The target is a DUF3592 domain-containing protein from a Betaproteobacteria bacterium.

Target sequence: MKRLIPLMLLPWIGYAISGEITKQYWFDGEVERMGNETRFSTLMVTYQQTIDPNKRVNCTVFNKNGKTIAGASKRSSAYIAHLSFKLKDKYRYQQVEVACE

Starting nanobody, numbered sequentially along the chain: QVQLVESGGRLVQTGGSLRLSCAASGDTSNIDLMGWFRQAPGKEREFVAAISSDALDIYYADSVAGRFTISRDNAKNTVALQMNSLKPEDTAIYYCAASALLRGGRIENYWGQGTQVTVSS

Modelled complex:
């Protein structure tokens, strides 16, 4: 099999995870104030895991076509990592997928 | 309807500290996230910090992590940003922002008018 399976077609692609995304927010209030001139919104993710209280968590954001659009790394405190991503505003209206390890 | 009023912006020296405050008034019961954005001249507005209503989720931009601390007082409906080890790159108008979850799952966003922070060399 030489064909890659798109990530979005495997709902359990995170099956090697020991944690989960417990919260996901868009903080995008600048759009209304600036009309259509803002280019970016902030996606905020809380990731909780049980392996290492200080684990360095790496998260990747994918668009609806499975293309990587952002990445971030944060060291956990008490098993929890809080990550933020600066994303083009158009991705707020698309179903993005976040995967963390 | 929510109104946000920032205070505390001023001129400070490199390496200095400054505390910004933001008071929310009006229908504040549905506010979930409060936080700060900033905009330097000629640059796009950027995220600085945010804090959830229960204060359990705290988010920082990489450029300010370890130097800035956000805190929230729900009894007073205020959010504060303690800024330490200030750099000239921190010079910007700082905007308080809030996100409210309304009936039917709608999210409504509110902004303050901004407070100027200037960090001199």
């Amino acid at each position: 099999m030489k064909r890659l399976i798109p990530l979005m077609l495997l709902p359990w692609i995170g099956y090697a995870i020991s944690g989960e995304i417990t919260k996901q927010y868009w903080f995008d209030g600048e759009v209304e104030r600036m009309g259509n001139e803002t280019r970016f919104s902030t996606l905020m993710v809380t990731y909780q895991q049980t392996i290492d209280p200080n684990k360095r968590v790496n998260c990747t954001v994918f668009n609806k076509n499975g293309k990587t659009i952002a990445g971030a790394s944060k060291r956990s405190s008490a098993y929890i990592a809080h990550l933020s991503f600066k994303l083009k505003d158009k991705y707020r209206y698309q179903q993005v997928e976040v995967a963390c390890e | 309807q929510v109104q946000l009023v920032e205070s505390g912006g001023r001129l400070v020296q490199t390496g200095g500290s400054l505390r910004l405050s933001c008071a929310a008034s009006g229908d504040t019961s549905n506010i979930d996230l409060m936080g700060w954005f900033r905009q330097a001249p000629g640059k796009e507005r950027e995220f600085v910090a945010a804090i959830s209503s229960d204060a359990l989720d705290i988010y920082y931009a990489d450029s300010v992590a370890g130097r800035f601390t956000i805190s929230r007082d729900n009894a007073k409906n205020t959010v504060a940003l303690q800024m330490n080890s200030l750099k000239p790159e921190d010079t910007a108008i700082y905007y308080c922002a809030a996100s409210a979850l309304l009936r039917g799952g709608r999210i409504e966003n509110y902004w303050g008018q901004g407070t100027q922070v200037t960090v001199s060399s």

Every structure and binding effect here is a computer prediction, not a measurement.

## Position 35

Against the starting design, our current lead, G35->R is predicted to leave a far poorer binder. This CDR1 glycine only grazes target F27, and with arginine the complex cannot be modelled reliably. A long, charged side chain probably has no room beside that ring.

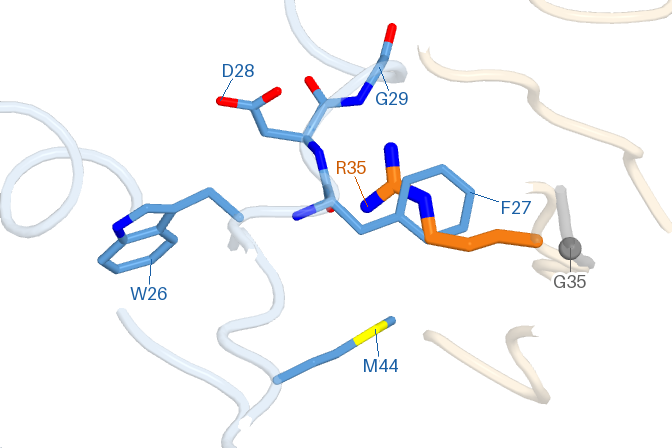
G35->R, overlaid on the earlier pose near target F27 and M44, with the old side chain gray, the new one orange and target residues blue. Here and below, any dashes link polar atoms that lie close in one sampled model; the text follows the consensus of the predictions, so the two can differ.

## Positions 52, 59 and 109

For predicted binding, S52->I/Y59->W/N109->Q is beneficial. In CDR2, serine hardly reaches target Y25, whereas isoleucine rests against both Y25 and K23. Tryptophan keeps tyrosine's contacts with target M44, V45 and H82, adds L83, and trades a hydrogen bond to T46 for one to the V45 backbone. In CDR3, glutamine shifts from target G29 to F27 and D28, hydrogen-bonding to the D28 backbone. We cannot yet divide the credit, and all three mutations enter the current lead.

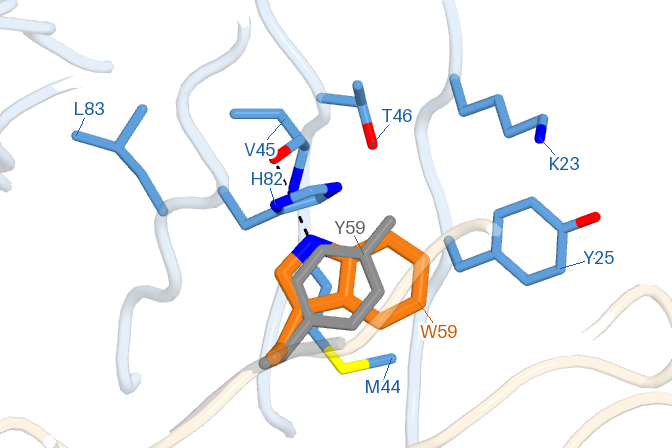
Y59->W beside target M44, V45, T46, H82 and L83.

## Position 59

The W59->Y mutant is expected to bind much less strongly than the current lead. Tyrosine recovers the hydrogen bond to target T46 but gives up L83 and the V45 backbone bond. This reversal isolates tryptophan's contribution: its broader ring and NH donor seem to suit the patch better.

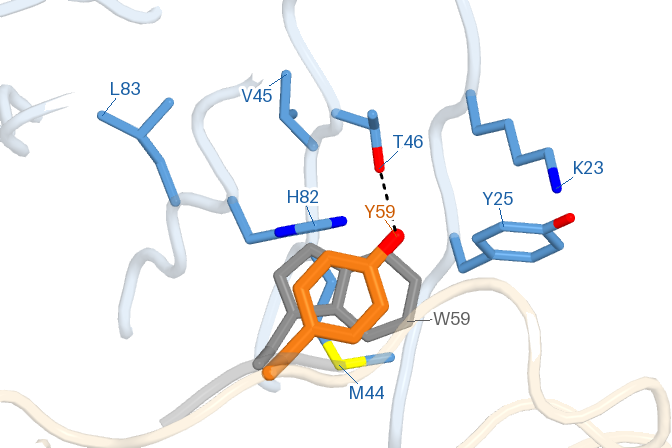
W59->Y beside target M44, V45, T46, H82 and L83.

## Position 58

The mutation is I58->A, and predicted binding improves on the current lead. Either side chain at this CDR2 position only brushes target H82, and binder D32 even loses a hydrogen bond to target Y25. The contacts do not explain the gain. We carry A58 forward.

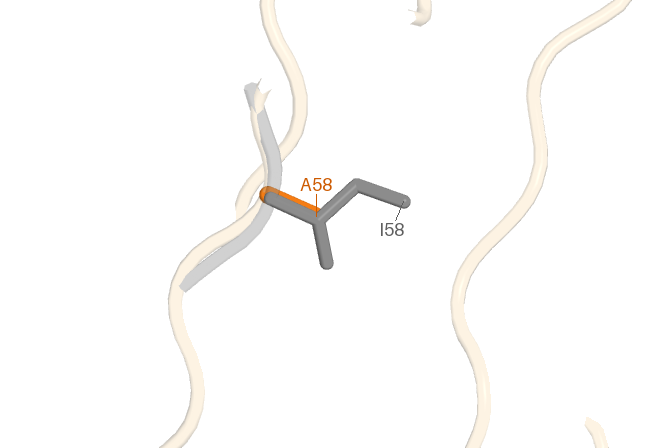
I58->A, with no target residue close enough to draw.

## Positions 35, 50 and 97

G35->Q/A50->R/A97->N is predicted to leave a much poorer binder than the current lead. All three small residues lie by target F27, and A50 also touches M44. The mutant has no dependable pose. Larger, polar groups plausibly crowd this hydrophobic spot, though we cannot single one out.

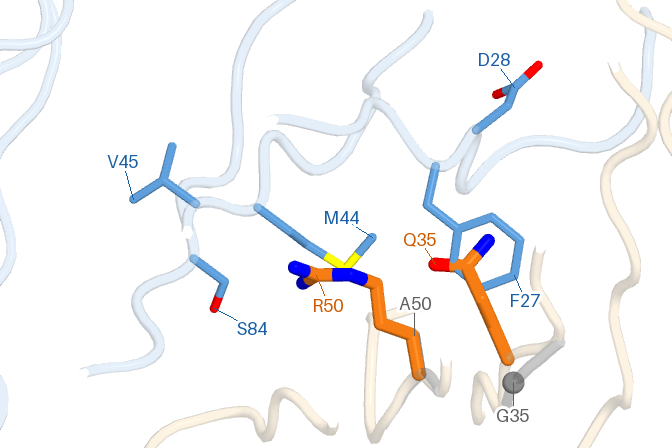
A50->R and G35->Q, overlaid on the earlier pose near target F27, D28 and M44.

## Positions 57, 59 and 107

For modelled binding, D57->H/W59->L/I107->P is strongly detrimental, and the binder's placement becomes uncertain. In CDR2, histidine removes the charge that pairs with target K23, and leucine cannot hydrogen-bond to the V45 backbone as tryptophan does. I107 makes no lasting target contact, but proline could reshape CDR3. Any of these may contribute.

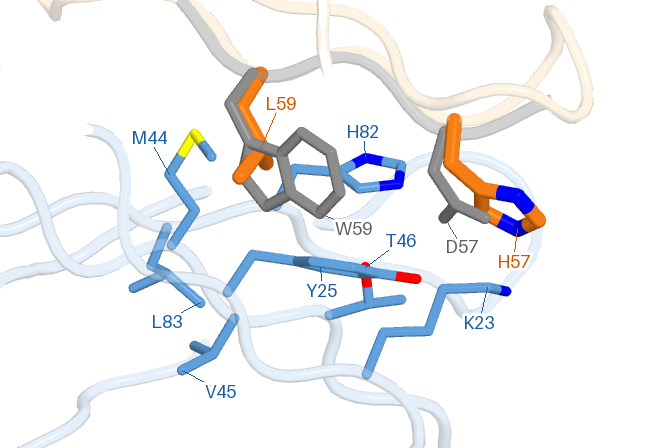
W59->L and D57->H, overlaid on the earlier pose near target K23, V45, T46 and H82.

## Position 57

The D57->Y mutant is predicted to bind far more weakly than the current lead. Tyrosine still lies against target K23 and H82, but aspartate's salt bridge to K23 and hydrogen bonds to T46 and H82 are gone. Packing apparently cannot replace that polar network.

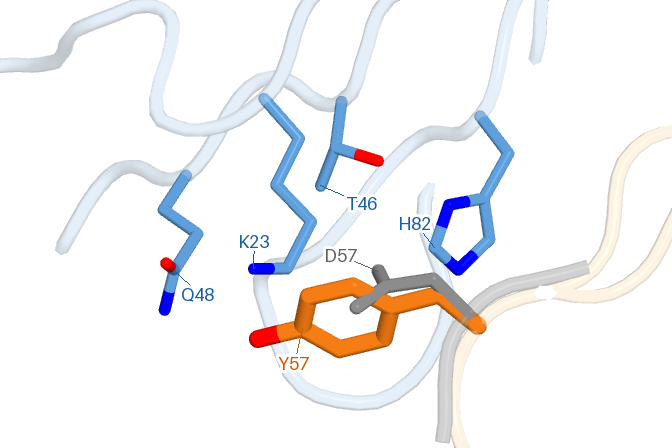
D57->Y beside target K23, T46 and H82.

## Positions 33, 97 and 99

With L33->I/A97->S/S99->A, computed binding falls well below that of the current lead. Residue 33 still meets target Y25, F27 and M44, and both CDR3 positions still meet F27, so the contacts offer no clear explanation. Isoleucine's different branching or serine's hydroxyl might fit poorly beside the ring.

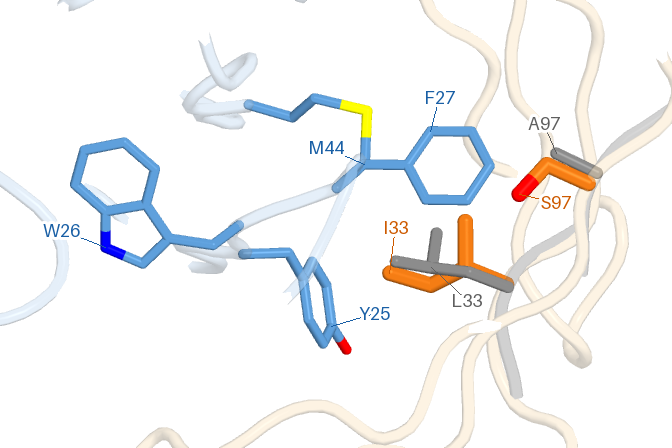
L33->I and A97->S beside target Y25, F27 and M44.

## Position 53

Against the current lead, S53->R is predicted to give a better binder. Neither residue at this CDR2 position holds a steady contact with the target. Binder D32, however, now packs against target Y25 and regains its hydrogen bond there, so the effect may be indirect. R53 joins the current lead.

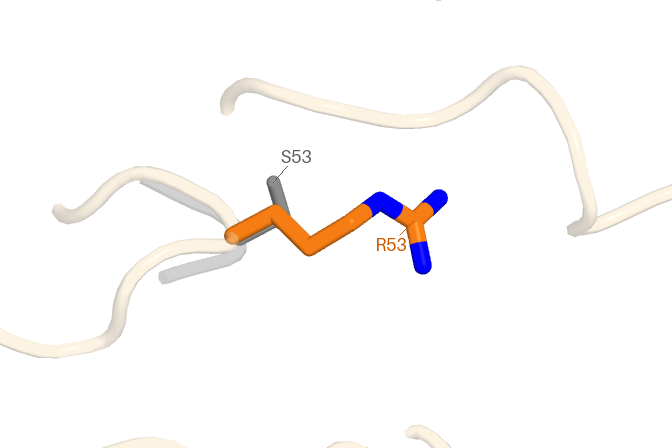
S53->R, with no target residue near enough to show.

## Positions 50, 56 and 99

For predicted binding, A50->Q/L56->R/S99->P is highly detrimental, and no trustworthy pose emerges. Glutamine puts a bulky polar group where alanine fits against target F27 and M44. L56 and S99 only skim target H82 and F27, respectively, though proline could distort CDR3. Crowding at 50 is plausible but not isolated here.

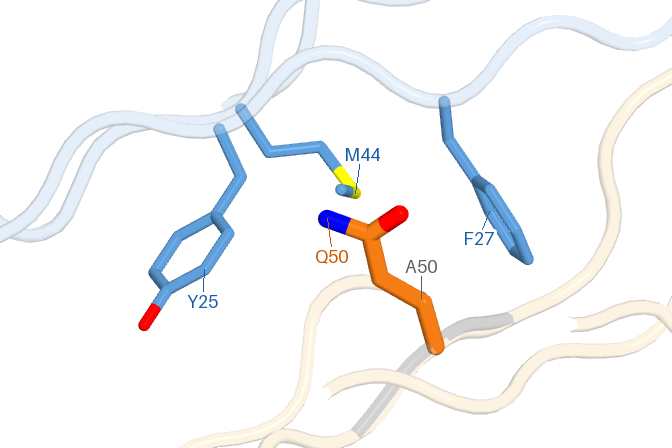
A50->Q, overlaid on the earlier pose near target Y25, F27 and M44.

## Position 33

The L33->R mutant is expected to bind far less strongly than the current lead. This CDR1 leucine nestles among target Y25, F27 and M44, while arginine yields no reliable complex. A long, charged side chain is probably a poor match for those rings and the methionine.

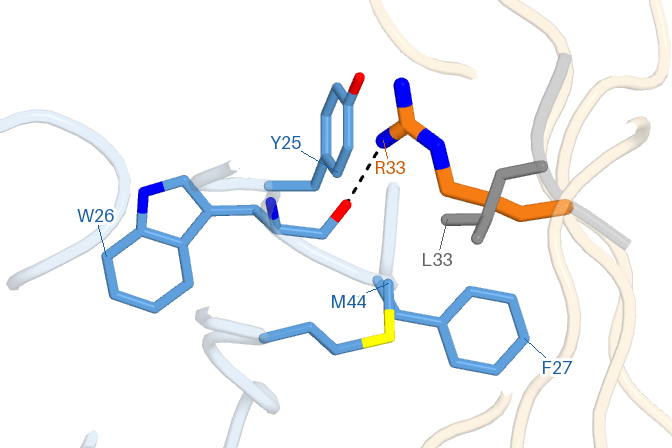
L33->R beside target Y25, F27 and M44.

## Position 35 again

The mutation is G35->V, and predicted binding weakens relative to the current lead. Valine makes fuller contact with target F27 than glycine does, but binder F47 loses that ring and binder F37 loses target D28. Although other contacts form, even this modest side chain seems to disturb the fit.

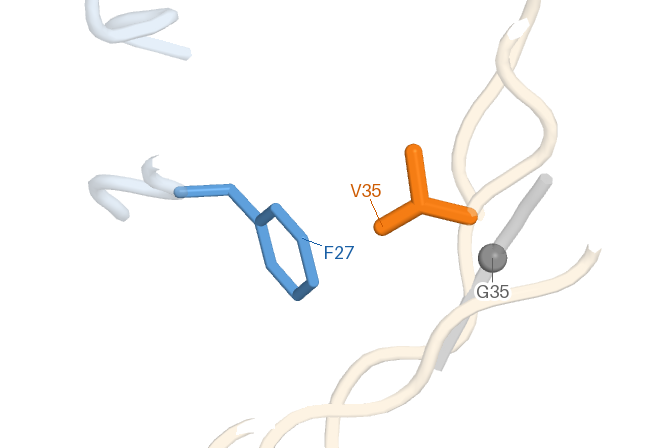
G35->V beside target F27.

## Positions 33, 56 and 57

L33->F/L56->R/D57->I is predicted to leave a far poorer binder than the current lead, without a credible pose. Phenylalanine may be too large between target Y25, F27 and M44, and arginine replaces a glancing contact with H82. Isoleucine cannot reproduce aspartate's bonds to target K23, T46 and H82. The individual costs remain unresolved.

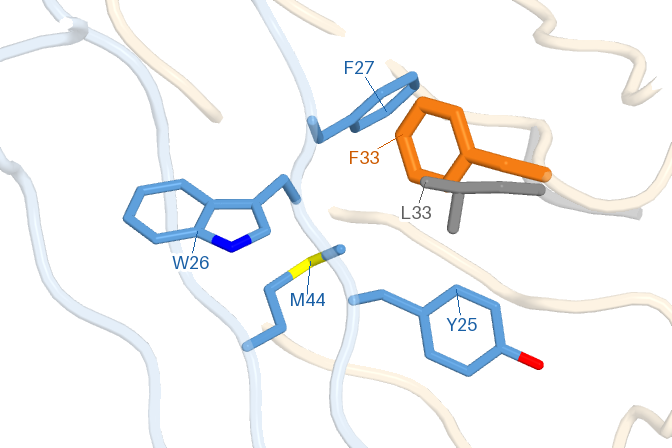
L33->F, overlaid on the earlier pose near target Y25, F27 and M44.

## Positions 52, 59 and 109 again

For computed binding, I52->S/W59->Y/Q109->F is very detrimental, and the pose shifts. Serine loses target K23 and scarcely reaches Y25. Tyrosine again forfeits L83 and the V45 backbone bond. Phenylalanine touches target F27 and D28 but lacks glutamine's hydrogen bond. Since W59->Y alone is already costly in the predictions, we cannot judge the other two.

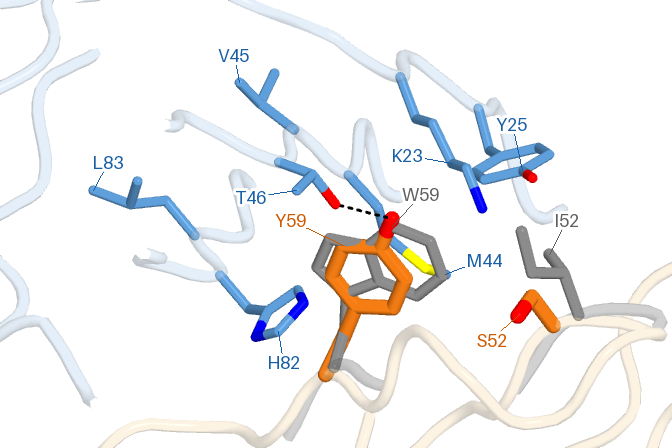
W59->Y and I52->S beside target K23, Y25, V45 and L83.

## Position 54

The D54->N mutant is predicted to bind about as strongly as the current lead. In CDR2, neutral asparagine gives up the salt bridge to target K23 and hardly touches it. That bridge looks dispensable, perhaps because binder D57 still pairs with the same lysine. The current lead keeps D54.

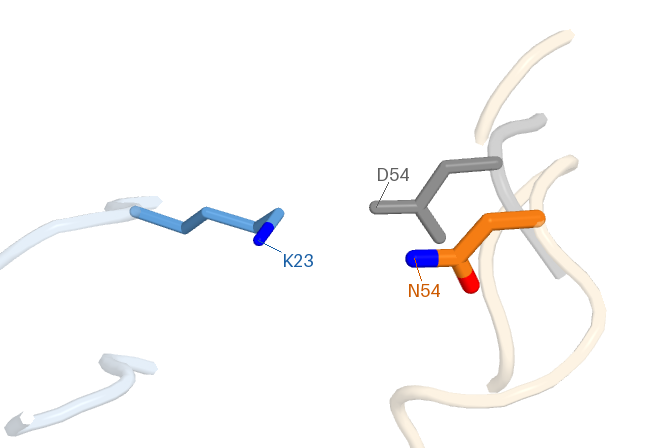
D54->N beside target K23.

## Positions 50, 59 and 97

With A50->V/W59->I/A97->I, modelled binding drops far below that of the current lead, and the pose is unresolved. Branched side chains replace two alanines that sit against target F27, and isoleucine at 59 lacks tryptophan's broad ring and hydrogen-bond donor. Crowding, lost contact or both could be responsible.

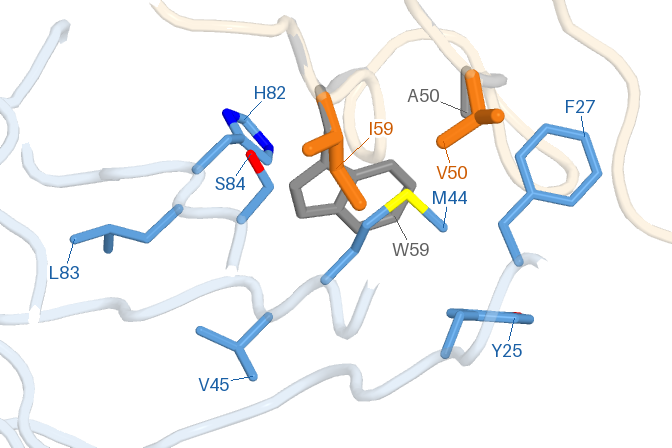
W59->I and A50->V, overlaid on the earlier pose near target F27, M44, V45 and L83.

## The resulting design

The best design carries S52->I/S53->R/I58->A/Y59->W/N109->Q. It is predicted to bind far better than the start, with a confidently modelled interface.

Final sequence: QVQLVESGGRLVQTGGSLRLSCAASGDTSNIDLMGWFRQAPGKEREFVAAIIRDALDAWYADSVAGRFTISRDNAKNTVALQMNSLKPEDTAIYYCAASALLRGGRIEQYWGQGTQVTVSS

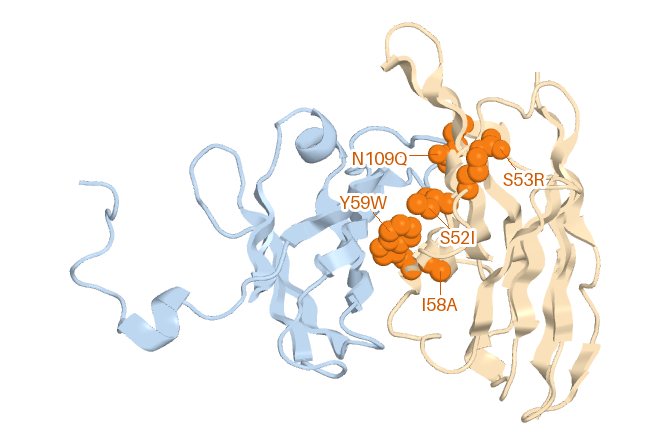
The whole final complex, with the target pale blue, the binder pale orange and side chains that differ from the start as orange spheres.

So what does this target want? The predictions favor a close hydrophobic fit over its strand residues Y25, F27 and M44, supplied by binder L33, F37, F47 and I52. Around target F27, they favor glycine at binder position 35 and probably alanine at 50 and 97, although those alanines are only ever replaced alongside other mutations.

The clearest preferences in CDR2 are tryptophan at 59, spanning target M44, V45, H82 and L83 and bonding to the V45 backbone, and aspartate at 57, engaging target K23, T46 and H82. The charge at 54 appears optional. Binder Q109 offers a hydrogen bond to the target's D28 backbone, and binder E44 and D62 pair with target K86 and K74, but none of these three is tested alone. A58 and R53 are also favored, with little or no direct contact.

What the predictions disfavor is added bulk or charge beside target F27, a smaller side chain at binder position 59, and giving up the carboxylate at 57.